Interviewer: The target is a helix-turn-helix domain-containing protein: MLKDLRNLTEAEQQEHLDRFIRANDEQNFPQEVVALYLDCSPWTLARMRCDQSTMPFYKIGRRVSYKKKDVLQYEKSKTVLNTAQLATV

The starting nanobody is: QLQLVESGGGLVQPGGSLRLSCAASGFTIRYYYMAWVRQPHGKGLEYIAQINAILELKYYSDSVKGRFTISRDNAKNTLYLQMNSLKPEDTAMYYCAKSGLFDPGGISYKGQGTQVTVSS

Predicted complex (target, then binder):
């Protein structure tokens, strides 16, 4: 079962985020931490893997992880996208 | 308890400028995506600007790109929106939000808003 780390206390969330922010760009992180960083549910991140070729991921057994630099590169690519993804809710 | 309090709205003439502020408490904004969204009267929410946590990359809707600038002051735990060259269609309630990049329905927290009215 995917855990939504946004349900943790703020101190616990910030601990995960601080580790991610300070980590070496080559370090891998579990999908739950990446989802927390992107401020989405882990199910949203799983849907992205199925529906779009967006971020490389690594599978070790049943666990999915992402390399920090691949997450950051994905974010960087979003700065050049049109307003379709920022449009009205 | 998380709080976002917007301020700086008001009445301004077309072509004018305003700077909105959003004071955050209960969490540290530097760790999270932060966004400005607006709601014109009788219409839905529109995401207009977003800033990420690490790279401080900024996203803007086409309707405001080149005119609005999102920024933050991590020491004051405050998010800003500089709005230049304002137009009547910018008239809306403006909200500060803790929100992810891809989830339009996934606003974690939104403030109570500050009204911006652009008219002669």
């Amino acid at each position: 079962m995917l855990k939504d780390l946004r349900n943790l206390t703020e101190a616990e969330q910030q601990e995960h985020l601080d580790r991610f922010i300070r980590a070496n760009d080559e370090q891998n992180f579990p999908q739950e931490v990446v989802a927390l960083y992107l401020d989405c549910s882990p199910w949203t991140l799983a849907r992205m893997r199925c529906d779009q070729s967006t971020m490389p991921f690594y599978k070790i057994g049943r666990r999915v992880s992402y390399k920090k630099k691949d997450v950051l590169q994905y974010e960087k690519s979003k700065t050049v996208l049109n307003t379709a993804q920022l449009a009205t809710v | 308890q998380l709080q976002l309090v917007e301020s700086g709205g008001g009445l301004v003439q077309p072509g004018g400028s305003l700077r909105l502020s959003c004071a955050a408490s209960g969490f540290t904004i530097r760790y999270y995506y932060m966004a400005w969204v607006r709601q014109p009267h009788g219409k839905g929410l529109e995401y207009i600007a977003q800033i990420n946590a690490i790279l401080e990359l900024k996203y803007y809707s086409d309707s405001v790109k080149g005119r609005f600038t999102i920024s933050r002051d991590n020491a004051k735990n405050t998010l800003y929106l500089q709005m230049n060259s304002l137009k009547p269609e910018d008239t809306a309630m403006y909200y500060c939000a803790k929100s992810g990049l891809f989830d339009p329905g996934g606003i974690s927290y939104k403030g109570q808003g500050t009204q911006v009215t652009v008219s002669s």

Designer: All structures and outcomes here are computed from predicted interfaces, not measured.

Interviewer: What does the binder edit Tyr31Val do?

Designer: Predicted binding is reduced. Tyr31 lies against a target helix, touching Gln14, Leu17, Asp18 and Ile21. The mutant has no reliable placement, perhaps because valine is too short to cover that surface.

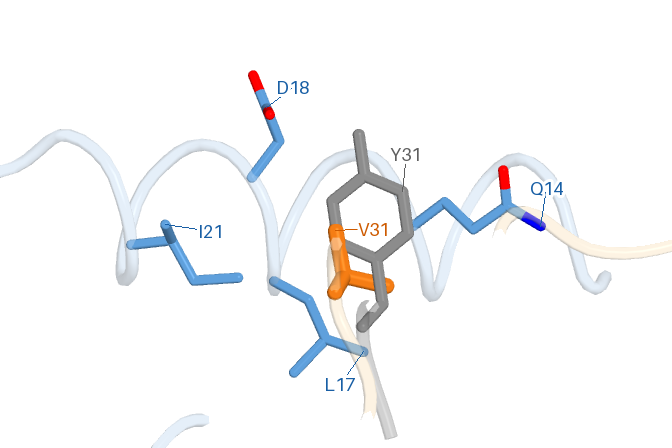
Tyr31Val is shown with the old side chain gray, the new one orange, and target Gln14, Leu17, Asp18 and Ile21 blue. Here and below, any dashes link polar atoms that lie close in one sampled model; the text goes by what most predictions agree on, which may be fewer bonds.

Interviewer: And Tyr31Val+Ile54Tyr+Tyr59Ala?

Designer: It underperforms the parent in silico, with no dependable pose. Ile54 normally sits among the target's hydrophobic Phe20, Ile21, Tyr37 and Leu72, while Tyr59 touches target Thr79. Tyrosine might crowd that patch, but Tyr31Val alone could explain the loss.

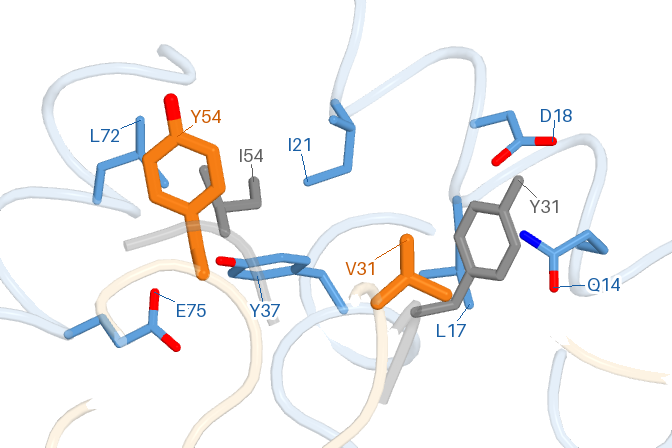
Ile54Tyr and Tyr31Val appear with target Leu17, Ile21, Tyr37 and Leu72.

Interviewer: What about Leu57Glu?

Designer: It is predicted to be damaging. Leu57 rests on target Lys76. Glutamate could in principle pair with lysine, but the pose becomes uncertain, suggesting that nonpolar contact with the lysine's carbon chain matters more.

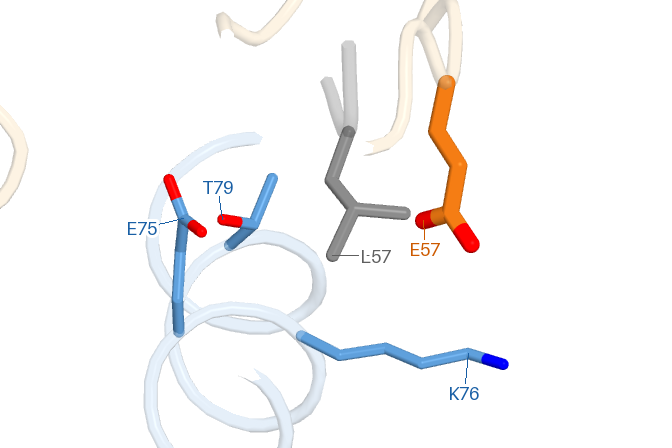
Leu57Glu is shown with target Glu75, Lys76 and Thr79.

Interviewer: How does Gly100Gln fare?

Designer: This mutant is expected to be a weaker binder. Gly100 grazes target Leu38 and the loop residue Asp39. There may be little room for a side chain, though no trustworthy pose confirms that.

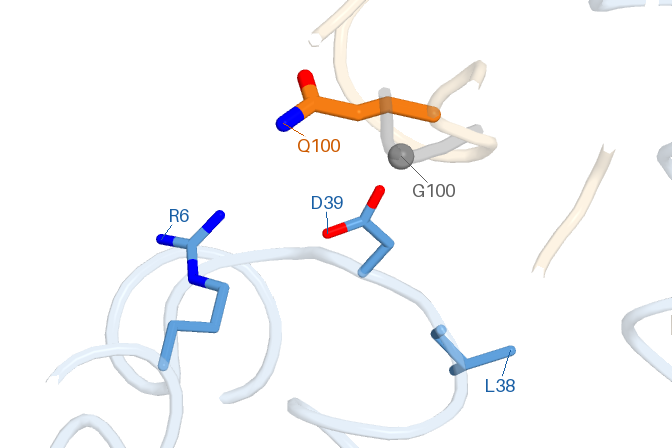
Gly100Gln appears with target Arg6, Leu38 and Asp39.

Interviewer: And Gly26Leu+Tyr33Leu+Ser108Met?

Designer: Together they are predicted to destabilize the complex. In the parent, Gly26 brushes target Glu10, Tyr33 touches target Tyr37 and Leu38 and hydrogen-bonds to Glu75, and Ser108 hydrogen-bonds to target Asp39. Removing those hydroxyls may explain the unresolved pose, but no edit is isolated.

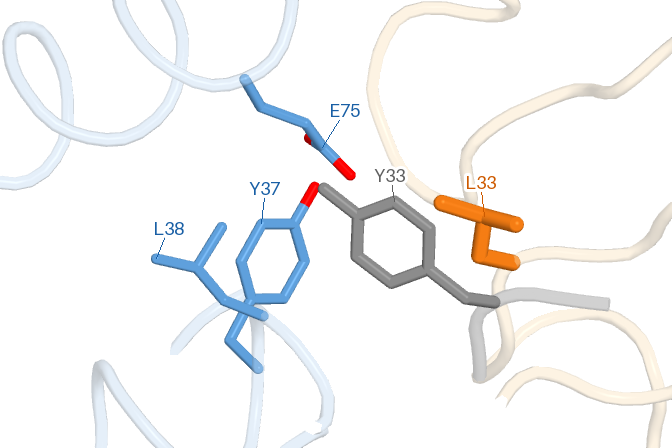
Tyr33Leu is drawn with target Tyr37, Leu38 and Glu75.

Interviewer: What happens with Ile54Leu+Leu55Phe+Tyr59Trp?

Designer: Predicted binding is essentially unchanged, so the parent stays. Leu54 keeps target Ile21, Tyr37 and Leu72 but loses Phe20. Position 55 still has no steady partner, and Trp59 keeps target Thr79 while adding Asn82. Preserving side-chain character probably helps.

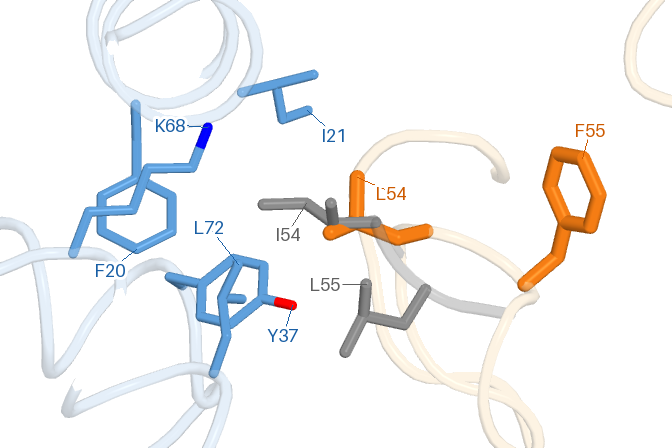
Ile54Leu and Leu55Phe appear with target Phe20, Ile21, Tyr37 and Leu72.

Interviewer: And Phe102Val?

Designer: It is predicted to be tolerated, but is not kept. The ring's contacts with target Tyr74 and Lys78 vanish, as does binder Tyr47's with target Leu86, so these seem dispensable.

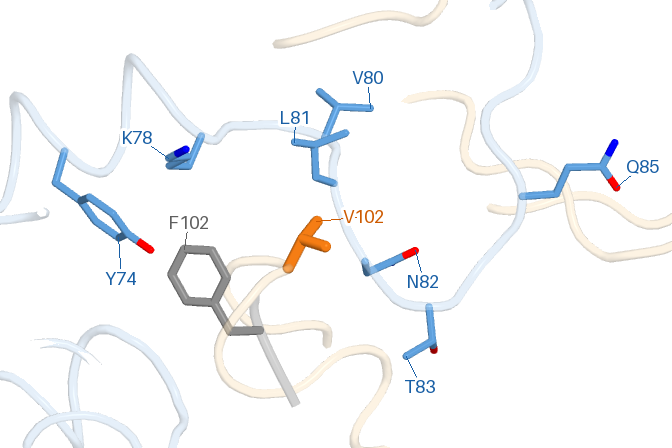
Phe102Val is shown with target Tyr74, Lys78 and Asn82.

Interviewer: What about Tyr31Lys+Leu55Phe+Lys98Phe?

Designer: Predicted binding is reduced, and the placement is doubtful. Leu55 has no steady contact to lose, but Tyr31's ring on the helix and Lys98's salt bridge to target Asp39 are both removed. Either could matter.

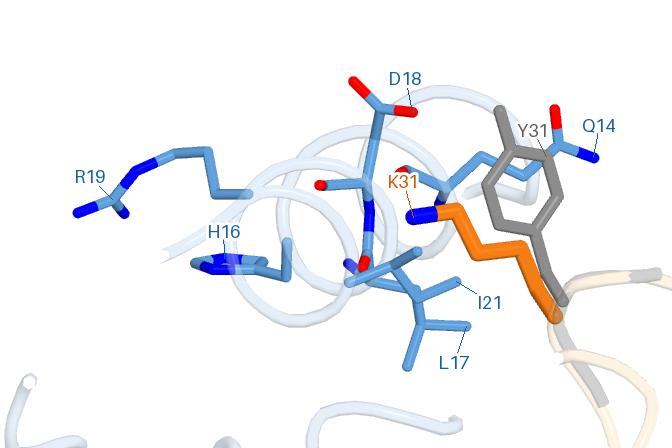
Tyr31Lys is laid onto the parent's pose, with target Gln14, Leu17, Asp18 and Ile21.

Interviewer: And Tyr33His+Phe102Thr+Ser108Asp?

Designer: This mutant underperforms in silico and lacks a convincing pose. Histidine may not reproduce Tyr33's hydrogen bond to target Glu75, and Asp108 could repel target Asp39, the serine's former partner. Losing the Phe102 ring is less suspect, given the valine result.

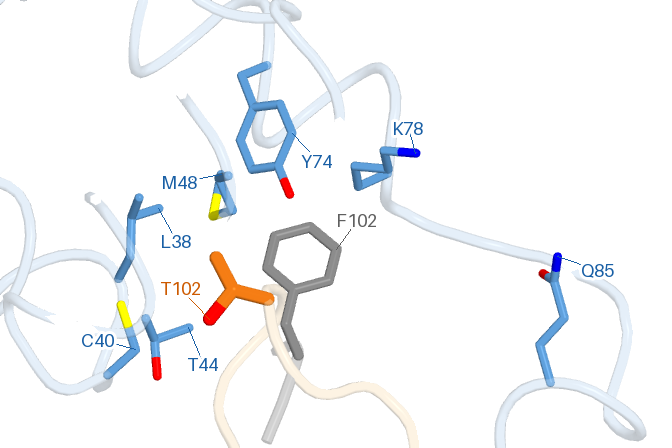
Phe102Thr appears with target Cys40, Thr44, Tyr74 and Lys78.

Interviewer: How about Tyr59Arg+Lys98Asn+Gly100Lys?

Designer: A weaker binder is expected. The edits remove the ring touching target Thr79, eliminate the salt bridge to Asp39 and add bulk beside target Leu38. Without a reliable structure, the cause remains open.

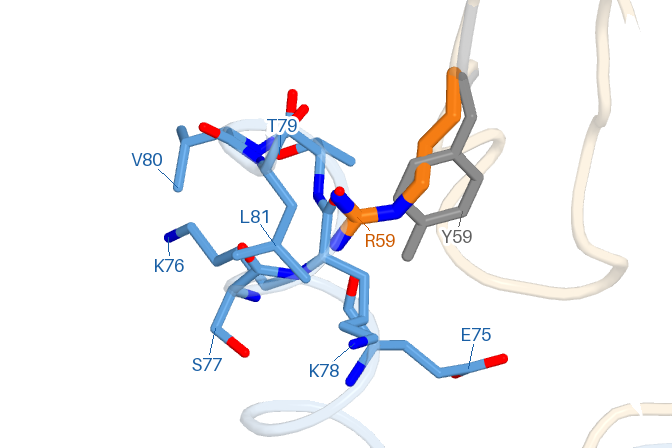
Tyr59Arg is laid onto the parent's pose, with target Glu75, Lys78 and Thr79.

Interviewer: What does Phe27Asn+Ala53Pro+Pro104Ile do?

Designer: Predicted binding is improved, and this becomes the parent. Position 27 trades contact with target Glu10 for a hydrogen bond to Gln14. Pro53 settles against target Tyr37, which alanine only grazes, and Ile104 brushes target Asn82. The binder also shifts, bringing its Leu55 onto target Lys76 and breaking its Tyr32 hydrogen bond to target Glu10, so no single edit earns the credit.

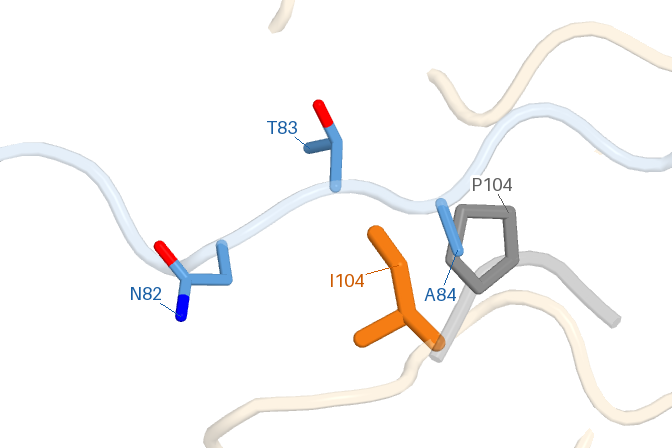
Pro104Ile is shown with the old binder laid onto the new pose, beside target Asn82, Thr83 and Ala84.

Interviewer: And Asn27Leu+Leu57Tyr+Tyr59Trp?

Designer: They are predicted to be tolerated, and the parent stays. Leu27 gives up the hydrogen bond to target Gln14. Tyr57 keeps target Lys76 and exchanges Glu75 for Thr79, while Trp59 moves from target Thr83 to Leu86. As the pose shifts, binder Tyr32 regains target Glu10 but binder Leu55 loses its contacts, so the changes may cancel.

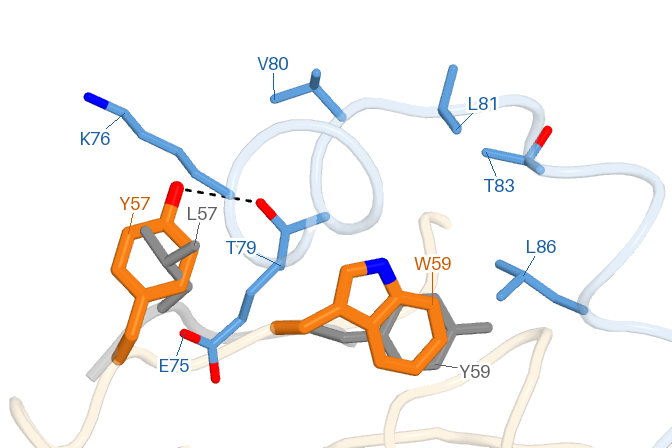
Tyr59Trp and Leu57Tyr appear with target Lys76, Thr79, Thr83 and Leu86.

Interviewer: What about Asn27Phe+Phe102Leu+Gly106Arg?

Designer: This mutant outperforms the parent in silico and replaces it. The restored Phe27 rests on target Glu10, and binder Tyr32 hydrogen-bonds there again. Leu102 gives up contacts with target Cys40, Thr44, Met48 and Tyr74, while Arg106 only skims target Asp39. The contacts do not clearly explain the gain.

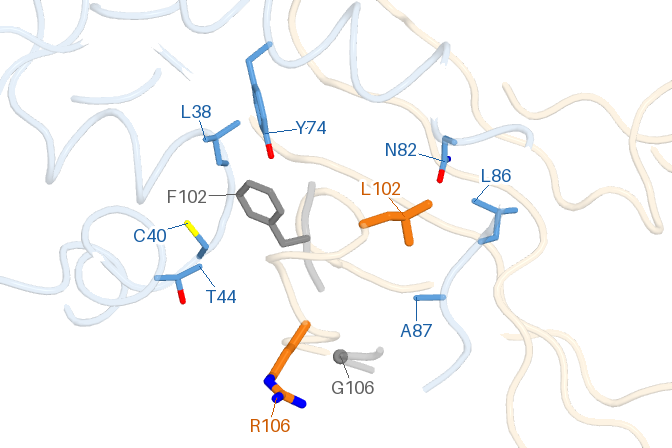
Phe102Leu and Gly106Arg are drawn with target Leu38, Cys40, Thr44 and Tyr74.

Interviewer: And Asn52Ser?

Designer: It is predicted to be advantageous and is carried forward. Serine loses asparagine's hydrogen bond to target Glu75, but binder Tyr60 gains a backbone-to-backbone hydrogen bond with target Leu81, and binder Asp103 meets target Thr44. The shorter side chain may let other regions seat better.

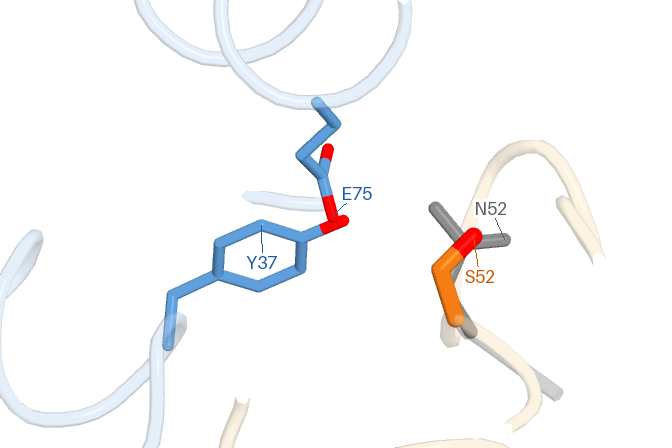
Asn52Ser is shown with target Tyr37 and Glu75.

Interviewer: How does Gln50Ala fare?

Designer: It is predicted to stabilize the complex and joins the parent. Glutamine's contact with target Leu81 disappears, yet binder Thr28 gains a backbone hydrogen bond to target Gln14, and binder Lys98 forms a salt bridge with target Glu10. Again, trimming may permit a better fit elsewhere.

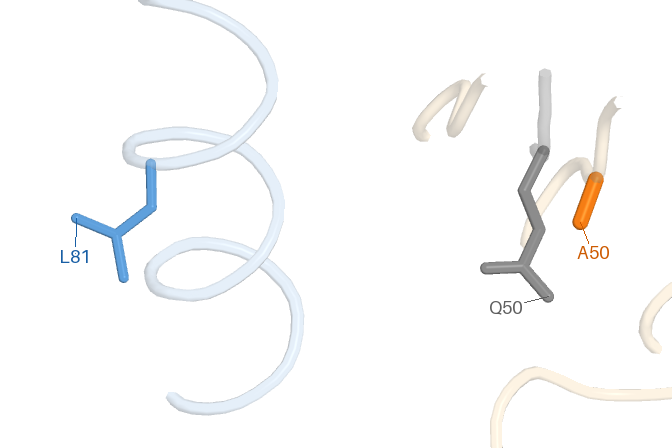
Gln50Ala appears beside target Leu81.

Interviewer: And Tyr32Asp+Leu55Val+Ser99Lys?

Designer: Predicted binding is greatly reduced, with no credible pose. Tyr32 hydrogen-bonds to target Glu10 and lies on Gln14 and Leu17, whereas aspartate lacks the ring and could repel that glutamate. Valine may fall short of target Leu72 and Lys76, and Lys99 adds bulk near target Asp39. Their effects cannot be separated.

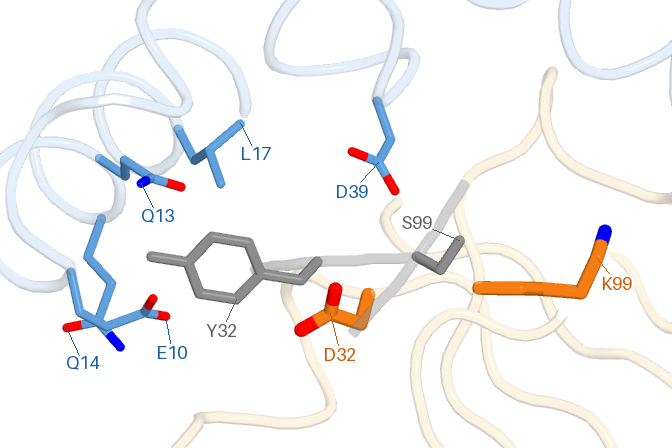
Tyr32Asp and Ser99Lys are shown with target Glu10, Gln14, Leu17 and Asp39.

Interviewer: Which design is best overall?

Designer: The one carrying Gln50Ala+Asn52Ser+Ala53Pro+Phe102Leu+Pro104Ile+Gly106Arg, which is expected to be a far stronger binder than the starting nanobody. Its sequence is: QLQLVESGGGLVQPGGSLRLSCAASGFTIRYYYMAWVRQPHGKGLEYIAAISPILELKYYSDSVKGRFTISRDNAKNTLYLQMNSLKPEDTAMYYCAKSGLLDIGRISYKGQGTQVTVSS

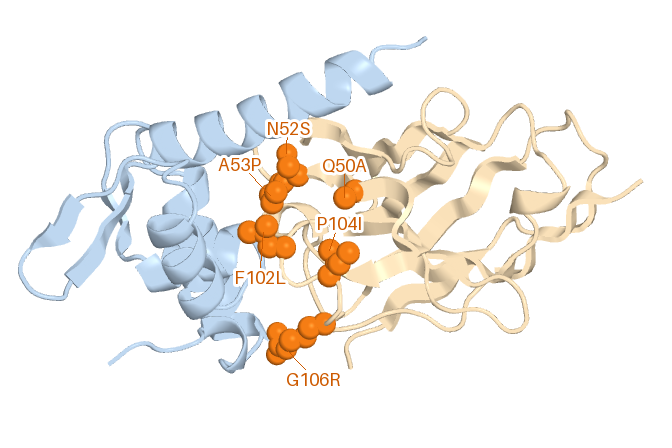
The final complex shows the target pale blue, the binder pale orange, and side chains that differ from the start as orange spheres.

Interviewer: What does this target want from a binder?

Designer: The predictions favor tyrosines at binder positions 31 to 33, whose rings cover helical surfaces while they hydrogen-bond to target Asp18, Glu10 and Glu75, respectively. They also favor nonpolar side chains at 53, 54, 55 and 57, against target Phe20, Ile21, Tyr37, Leu72 and Lys76. In the final model, binder Lys98 and Asp103 pair with target Glu10 and Arg6, and binder Gly100 makes a backbone hydrogen bond to target Asp39. Binder Leu102 meets target Leu38, Cys40 and Thr44, though that position seems forgiving.

Small residues are favored at 50 and 52, even at the cost of direct contacts. The predictions argue against valine at 31, glutamate at 57 and glutamine at 100. Less certainly, since the evidence comes from combined edits, they discourage replacing Tyr32, Tyr33 or Lys98, or placing acidic side chains beside target Glu10 and Asp39.